The target is the abasic site processing protein.

Target sequence: MCYDIAFTTKIESIFKIMPLLQTAPGANLQFDATYHKIGMSYPQWPIVVNHEGPQLALFNWGPIPKMLNTPEKVKRQRQMFLNARSEKVLEPKTLWNAIRTQRCLIPVTGFFEYREVPGLKNKVPYYIKSQEQEVFFIAGLWALSNSWDVDKPERIPTFSLLTRSANNVMRQIHNGGDNAGRMPMMLTNELAEEWIKPDLTDTDIRDVLQYEQPSDTLQFWTVNSVRKAKPDDASVIAEINYEGLPPVTV

Starting minibinder sequence: MKDKELAEEIADAVDSYDLSEATKKVKKILKENGINISIEDARYAASLAFRYLKGEGEFLKFIKEVR

All the structures and binding effects described here are predicted by computation, and none has been measured.

The first trial changes the binder's Glu21 to Phe, and computationally the variant binds far less well than the starting design, our template. Glu21, in helix 2, forms a salt bridge with the target's Lys123, despite the like-charged Glu116 nearby. Phe still lies against the target's Lys123 and Gly177 but cannot pair with a charge, which probably explains the cost.

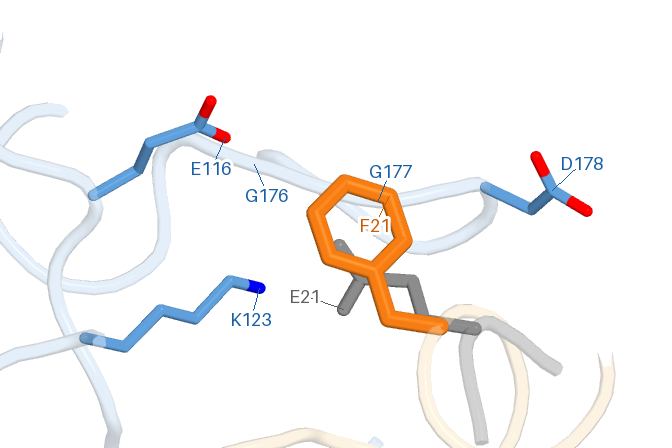
Glu21 to Phe beside the target's Glu116, Lys123 and Gly177, with the old side chain gray, the new one orange and target residues blue. The close-ups each come from a single predicted structure, whose polar contacts are dashed; only those that persist from model to model count as bonds in the text.

The sequence containing Asp15 to Asn, Glu21 to Ile and Ser47 to Lys is predicted to bind much more loosely, and yields no reliable pose. In the template, Asp15 hydrogen-bonds to the target's Ser225, and Ser47, in helix 3, nestles against its Met40 and Gln79. Losing the Glu21 salt bridge and crowding that small site are both plausible causes.

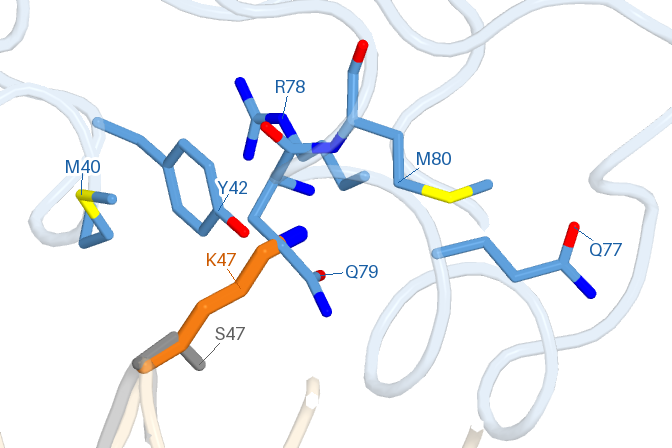
Ser47 to Lys, laid onto the template's pose, near the target's Met40, Tyr42 and Gln79.

Arg43 to Ile, Ser47 to Gln and Lys54 to Gly together make for a worse binder in the model. Ile43 trades the target's Met80 for Gln79, and Gln47 adds a hydrogen bond to its Tyr42. The likeliest loss is the binder's Lys54, a loop residue that bonds to the target's His36 and Ala229 backbone; Gly manages only a backbone bond with Arg227.

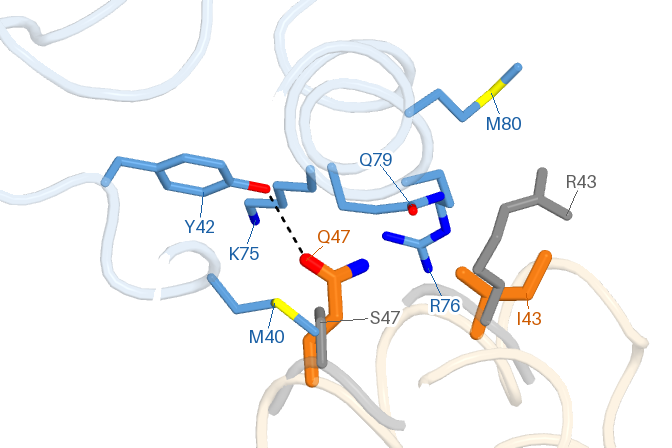
Ser47 to Gln and Arg43 to Ile, with the target's Met40, Tyr42, Gln79 and Met80.

If Ser16 to Leu is tested, it should come out far behind the template. Ser16 sits in the loop before helix 2, against the target's Tyr114 and Lys123. The variant finds no convincing placement, and I suspect there is no room for Leu.

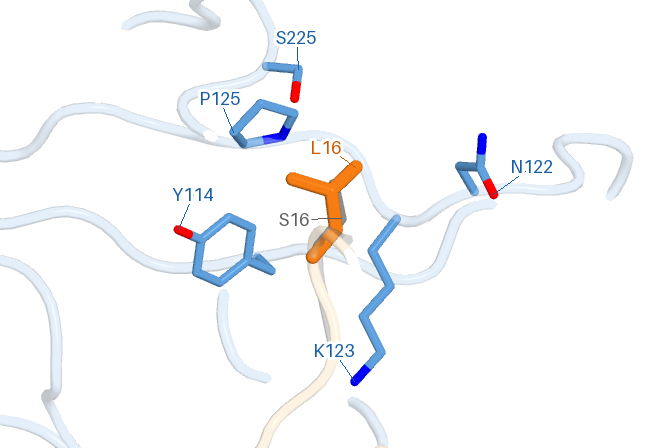
Ser16 to Leu near the target's Tyr114, Asn122 and Lys123.

Computationally, the binder carrying Leu19 to Arg and Lys54 to Gly compares very unfavorably with the template. Leu19, in helix 2, rests on the target's Tyr3, Met40 and Gln79, a largely nonpolar patch that should suit a charge poorly. No dependable complex emerges, though the missing Lys54 side chain may share the blame.

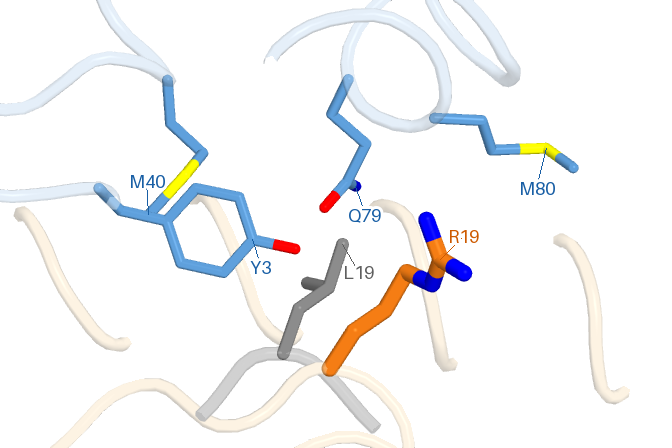
Leu19 to Arg among the target's Tyr3, Met40 and Gln79.

The sequence containing Glu21 to Gln and Glu56 to Lys is expected to bind more loosely. Gln21 reduces the salt bridge with the target's Lys123 to a hydrogen bond, while loop position 56 gives up a glancing contact with its Ser41. The binder's Ser47 also leaves the target's Gln79. The charge at position 21 again seems worth having.

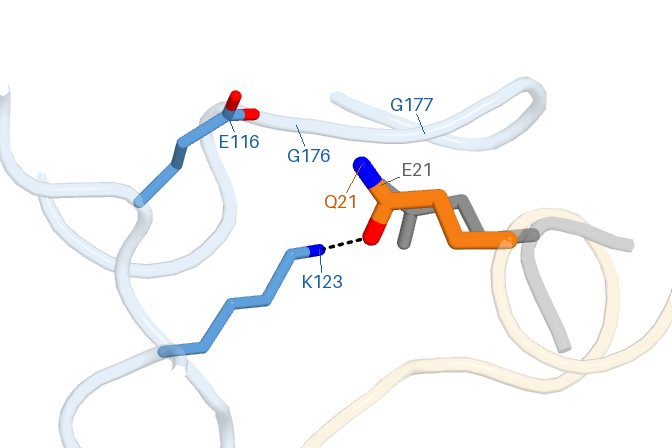
Glu21 to Gln with the target's Glu116, Lys123 and Gly177.

Asp18 to Glu with Arg51 to Trp makes for a much worse predicted binder, with no trustworthy pose. Asp18, in the loop before helix 2, only grazes the target's Tyr3 and Gly177 to Asn179, while Arg51, in helix 3, lies across its Met40 and Ser41. Either replacement could be a poor fit.

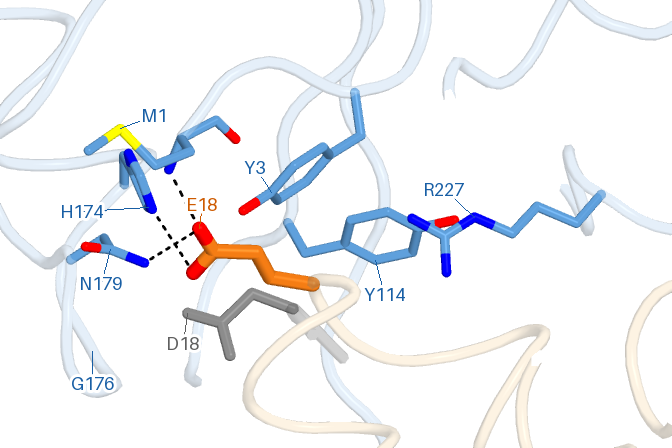
Asp18 to Glu near the target's Tyr3, Gly176 and Asn179.

A design with Asp41 to Asn and Arg51 to Phe should come out well behind the template. In helix 3, Asn41 keeps only a hydrogen bond to the target's Arg76, where Asp made a salt bridge. Phe51 reaches the target's Ile38 as well as Met40 and Ser41, but the binder's Ser47 slips off Gln79. The added nonpolar contact apparently does not compensate.

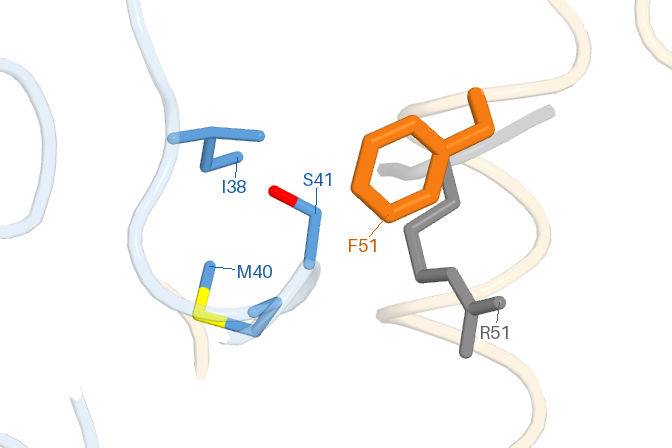
Arg51 to Phe beside the target's Ile38, Met40 and Ser41.

Computationally, Asp18 to Asn with Arg43 to Tyr compares unfavorably with the template. Asn18 remains marginal, now brushing the target's Lys123, His174 and Gly176. Tyr43, in helix 3, keeps the contact with the target's Met80 and adds Gln79. These contacts do not explain the decline.

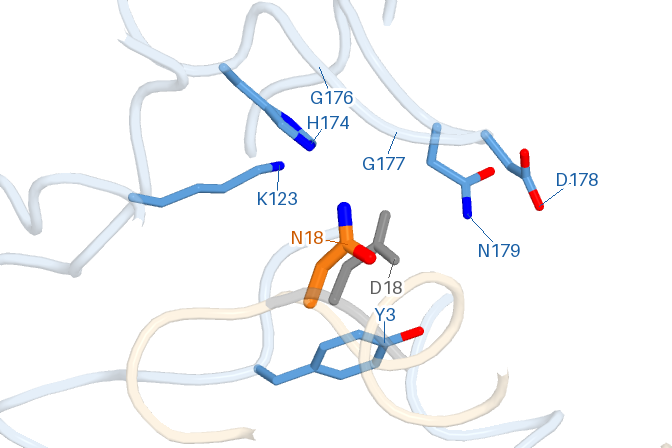
Asp18 to Asn near the target's Lys123, His174, Gly176 and Asn179.

The sequence containing Arg51 to Tyr alone is predicted to bind far more loosely. A flexible chain over the target's Met40 and Ser41 becomes a rigid ring, and the model cannot settle on a pose. Taken with the Trp and Phe variants, this suggests that aromatics do not suit the site.

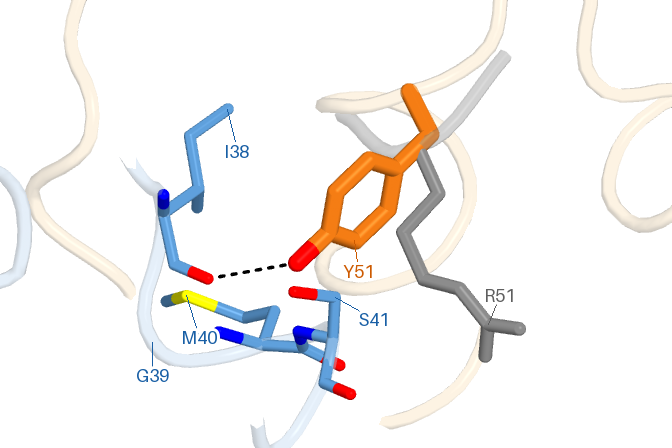
Arg51 to Tyr by the target's Ile38, Met40 and Ser41.

Tyr44 to Arg, Phe50 to Ile and Arg51 to Gln, all in helix 3, make for a worse binder by prediction. Ile50 keeps Phe's contacts with the target's Ile38, Met40 and Arg227, and Gln51 bonds to the Met40 backbone. Arg44 lies along the target's Lys75 and Arg76 as Tyr did, but brings a positive charge close to Lys75, so repulsion is a reasonable suspect.

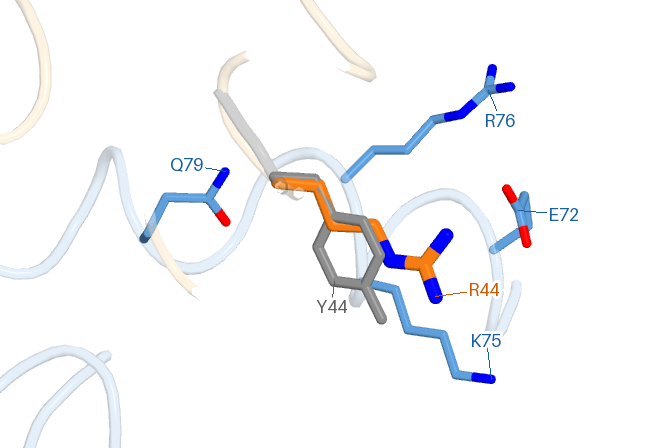
Tyr44 to Arg beside the target's Lys75 and Arg76.

If Phe50 to Met and Arg51 to Lys are tested together, they should come out ahead of the template. Met50 leaves the target's Ile38 and Arg227 and reaches Tyr3, still touching Met40. Lys51 hydrogen-bonds to the Met40 backbone, and the binder's Glu56 gains a bond to the target's Ser41. Flexible chains may fit better around Met40, though neither substitution can be credited separately. This becomes the template.

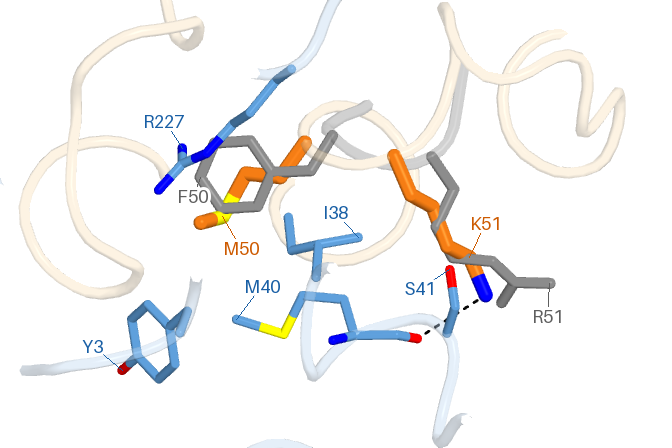
Phe50 to Met and Arg51 to Lys, with the target's Tyr3, Ile38, Met40, Ser41 and Arg227.

Computationally, the binder carrying Leu53 to Phe compares favorably with that template. Both side chains, in the loop after helix 3, lie against the target's Lys228, and the binder's Lys54 now gains a bond to the backbone of the target's Val226. The ring may seat the loop better along the lysine's aliphatic stretch. Phe53 is carried forward.

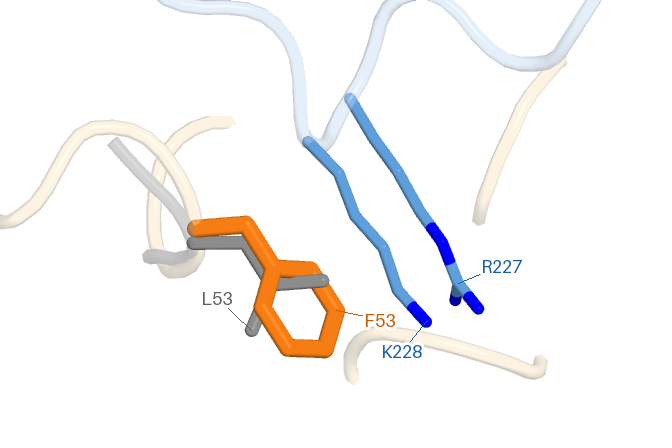
Leu53 to Phe with the target's Arg227 and Lys228.

The sequence containing Tyr17 to Arg, Lys51 to Gly and Phe53 to Met is expected to bind much more loosely. Loop residue Tyr17 bonds to the backbone of the target's Lys121 and leans on Lys123; Arg does neither. Gly51 loses the bond to the target's Met40, Met53 leaves Lys228, and the binder's Lys54 and Glu56 also lose hydrogen bonds. The damage is probably shared.

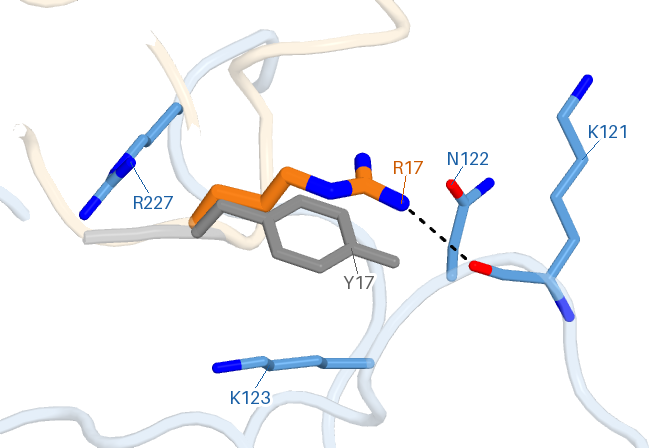
Tyr17 to Arg near the target's Lys121, Lys123 and Arg227.

Lys51 to Glu makes for a worse binder in the model. Glu still touches the target's Met40 but cannot donate a hydrogen bond to its backbone, and the bond from the binder's Glu56 to the target's Ser41 goes too. A flexible donor seems to be preferred here.

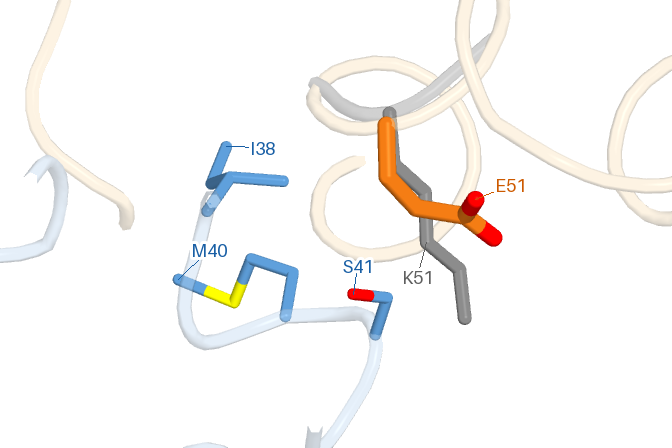
Lys51 to Glu beside the target's Ile38, Met40 and Ser41.

A design with Leu19 to Pro and Asp41 to Tyr should fall far behind the template. Pro19 keeps the target's Tyr3 and Met40 but misses Gln79, and Tyr41 merely rests on Arg76, without the salt bridge. The binder's Met50 also loses the target's Tyr3. A thinner nonpolar core and the broken charge pair could both contribute.

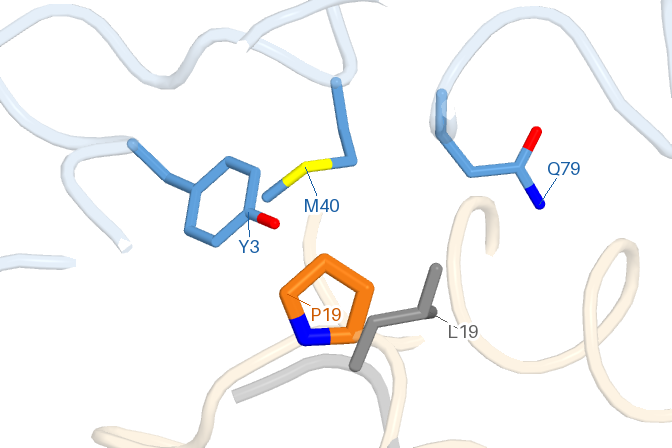
Leu19 to Pro with the target's Tyr3, Met40 and Gln79.

Computationally, the binder carrying Ser16 to Gly, Glu40 to Asp and Glu56 to Lys compares favorably with the template, and all are kept. Gly16 only skims the target's Tyr114 and Lys123, while the backbone at the binder's Asp12 and Asp15 gains hydrogen bonds to the target's Asn122. Asp40, in helix 3, brushes the target's Arg76 instead of Gln77, and Lys56 gives up the bond to Ser41. Glycine may let the loop settle closer, which fits the Leu result, but no variant isolates it.

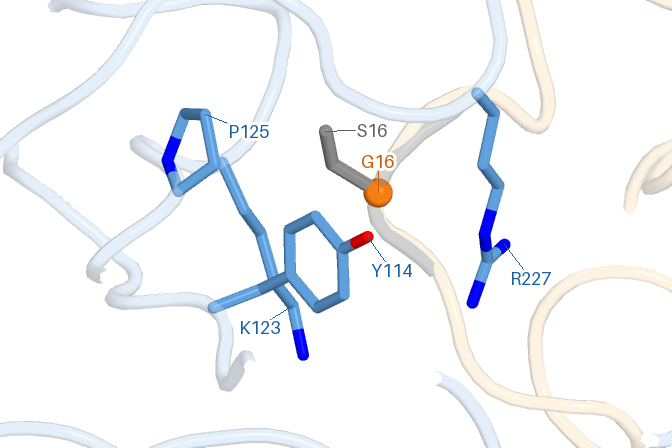
Ser16 to Gly near the target's Tyr114, Lys123 and Arg227.

This design is the best overall, with a confidently modelled interface and far better predicted binding than the start. It carries Ser16 to Gly, Glu40 to Asp, Phe50 to Met, Arg51 to Lys, Leu53 to Phe and Glu56 to Lys.

Final sequence: MKDKELAEEIADAVDGYDLSEATKKVKKILKENGINISIDDARYAASLAMKYFKGKGEFLKFIKEVR

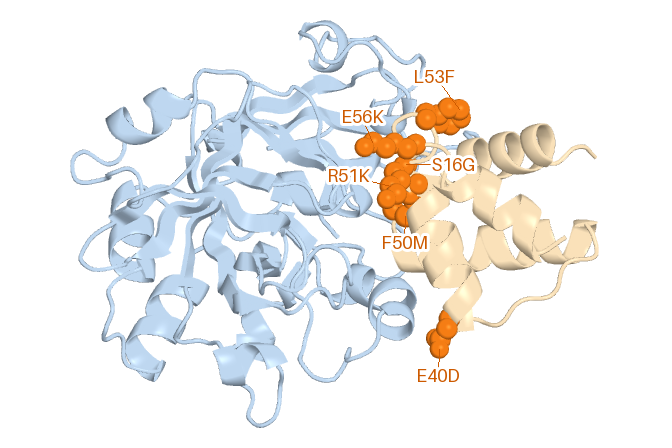
The whole final complex, target pale blue and binder pale orange, with side chains that differ from the start as orange spheres.

The predictions favor a binder that covers the target's Tyr3 and Met40 with nonpolar side chains, Leu19 and Met50, with a small Ser47 alongside and a flexible donor, Lys51, reaching the Met40 backbone. Around that core they favor complementary charges: the binder's Asp12, Glu21, Lys24 and Asp41 facing the target's Lys228, Lys123, Asp178 and Arg76, respectively. Tyr17, Tyr44 and Phe53 lay rings against target lysines, Lys54 ties down the target's His36 and the backbone around Arg227, and position 16 does best small.

They disfavor bulk at binder position 16, an aromatic or acid at 51, and Phe at 21. Less certainly, since these came in combinations, they argue against Arg or Pro at 19, neutralizing Asp41, removing the Lys54 side chain, and placing Arg at 17 or 44 beside the target's own lysines.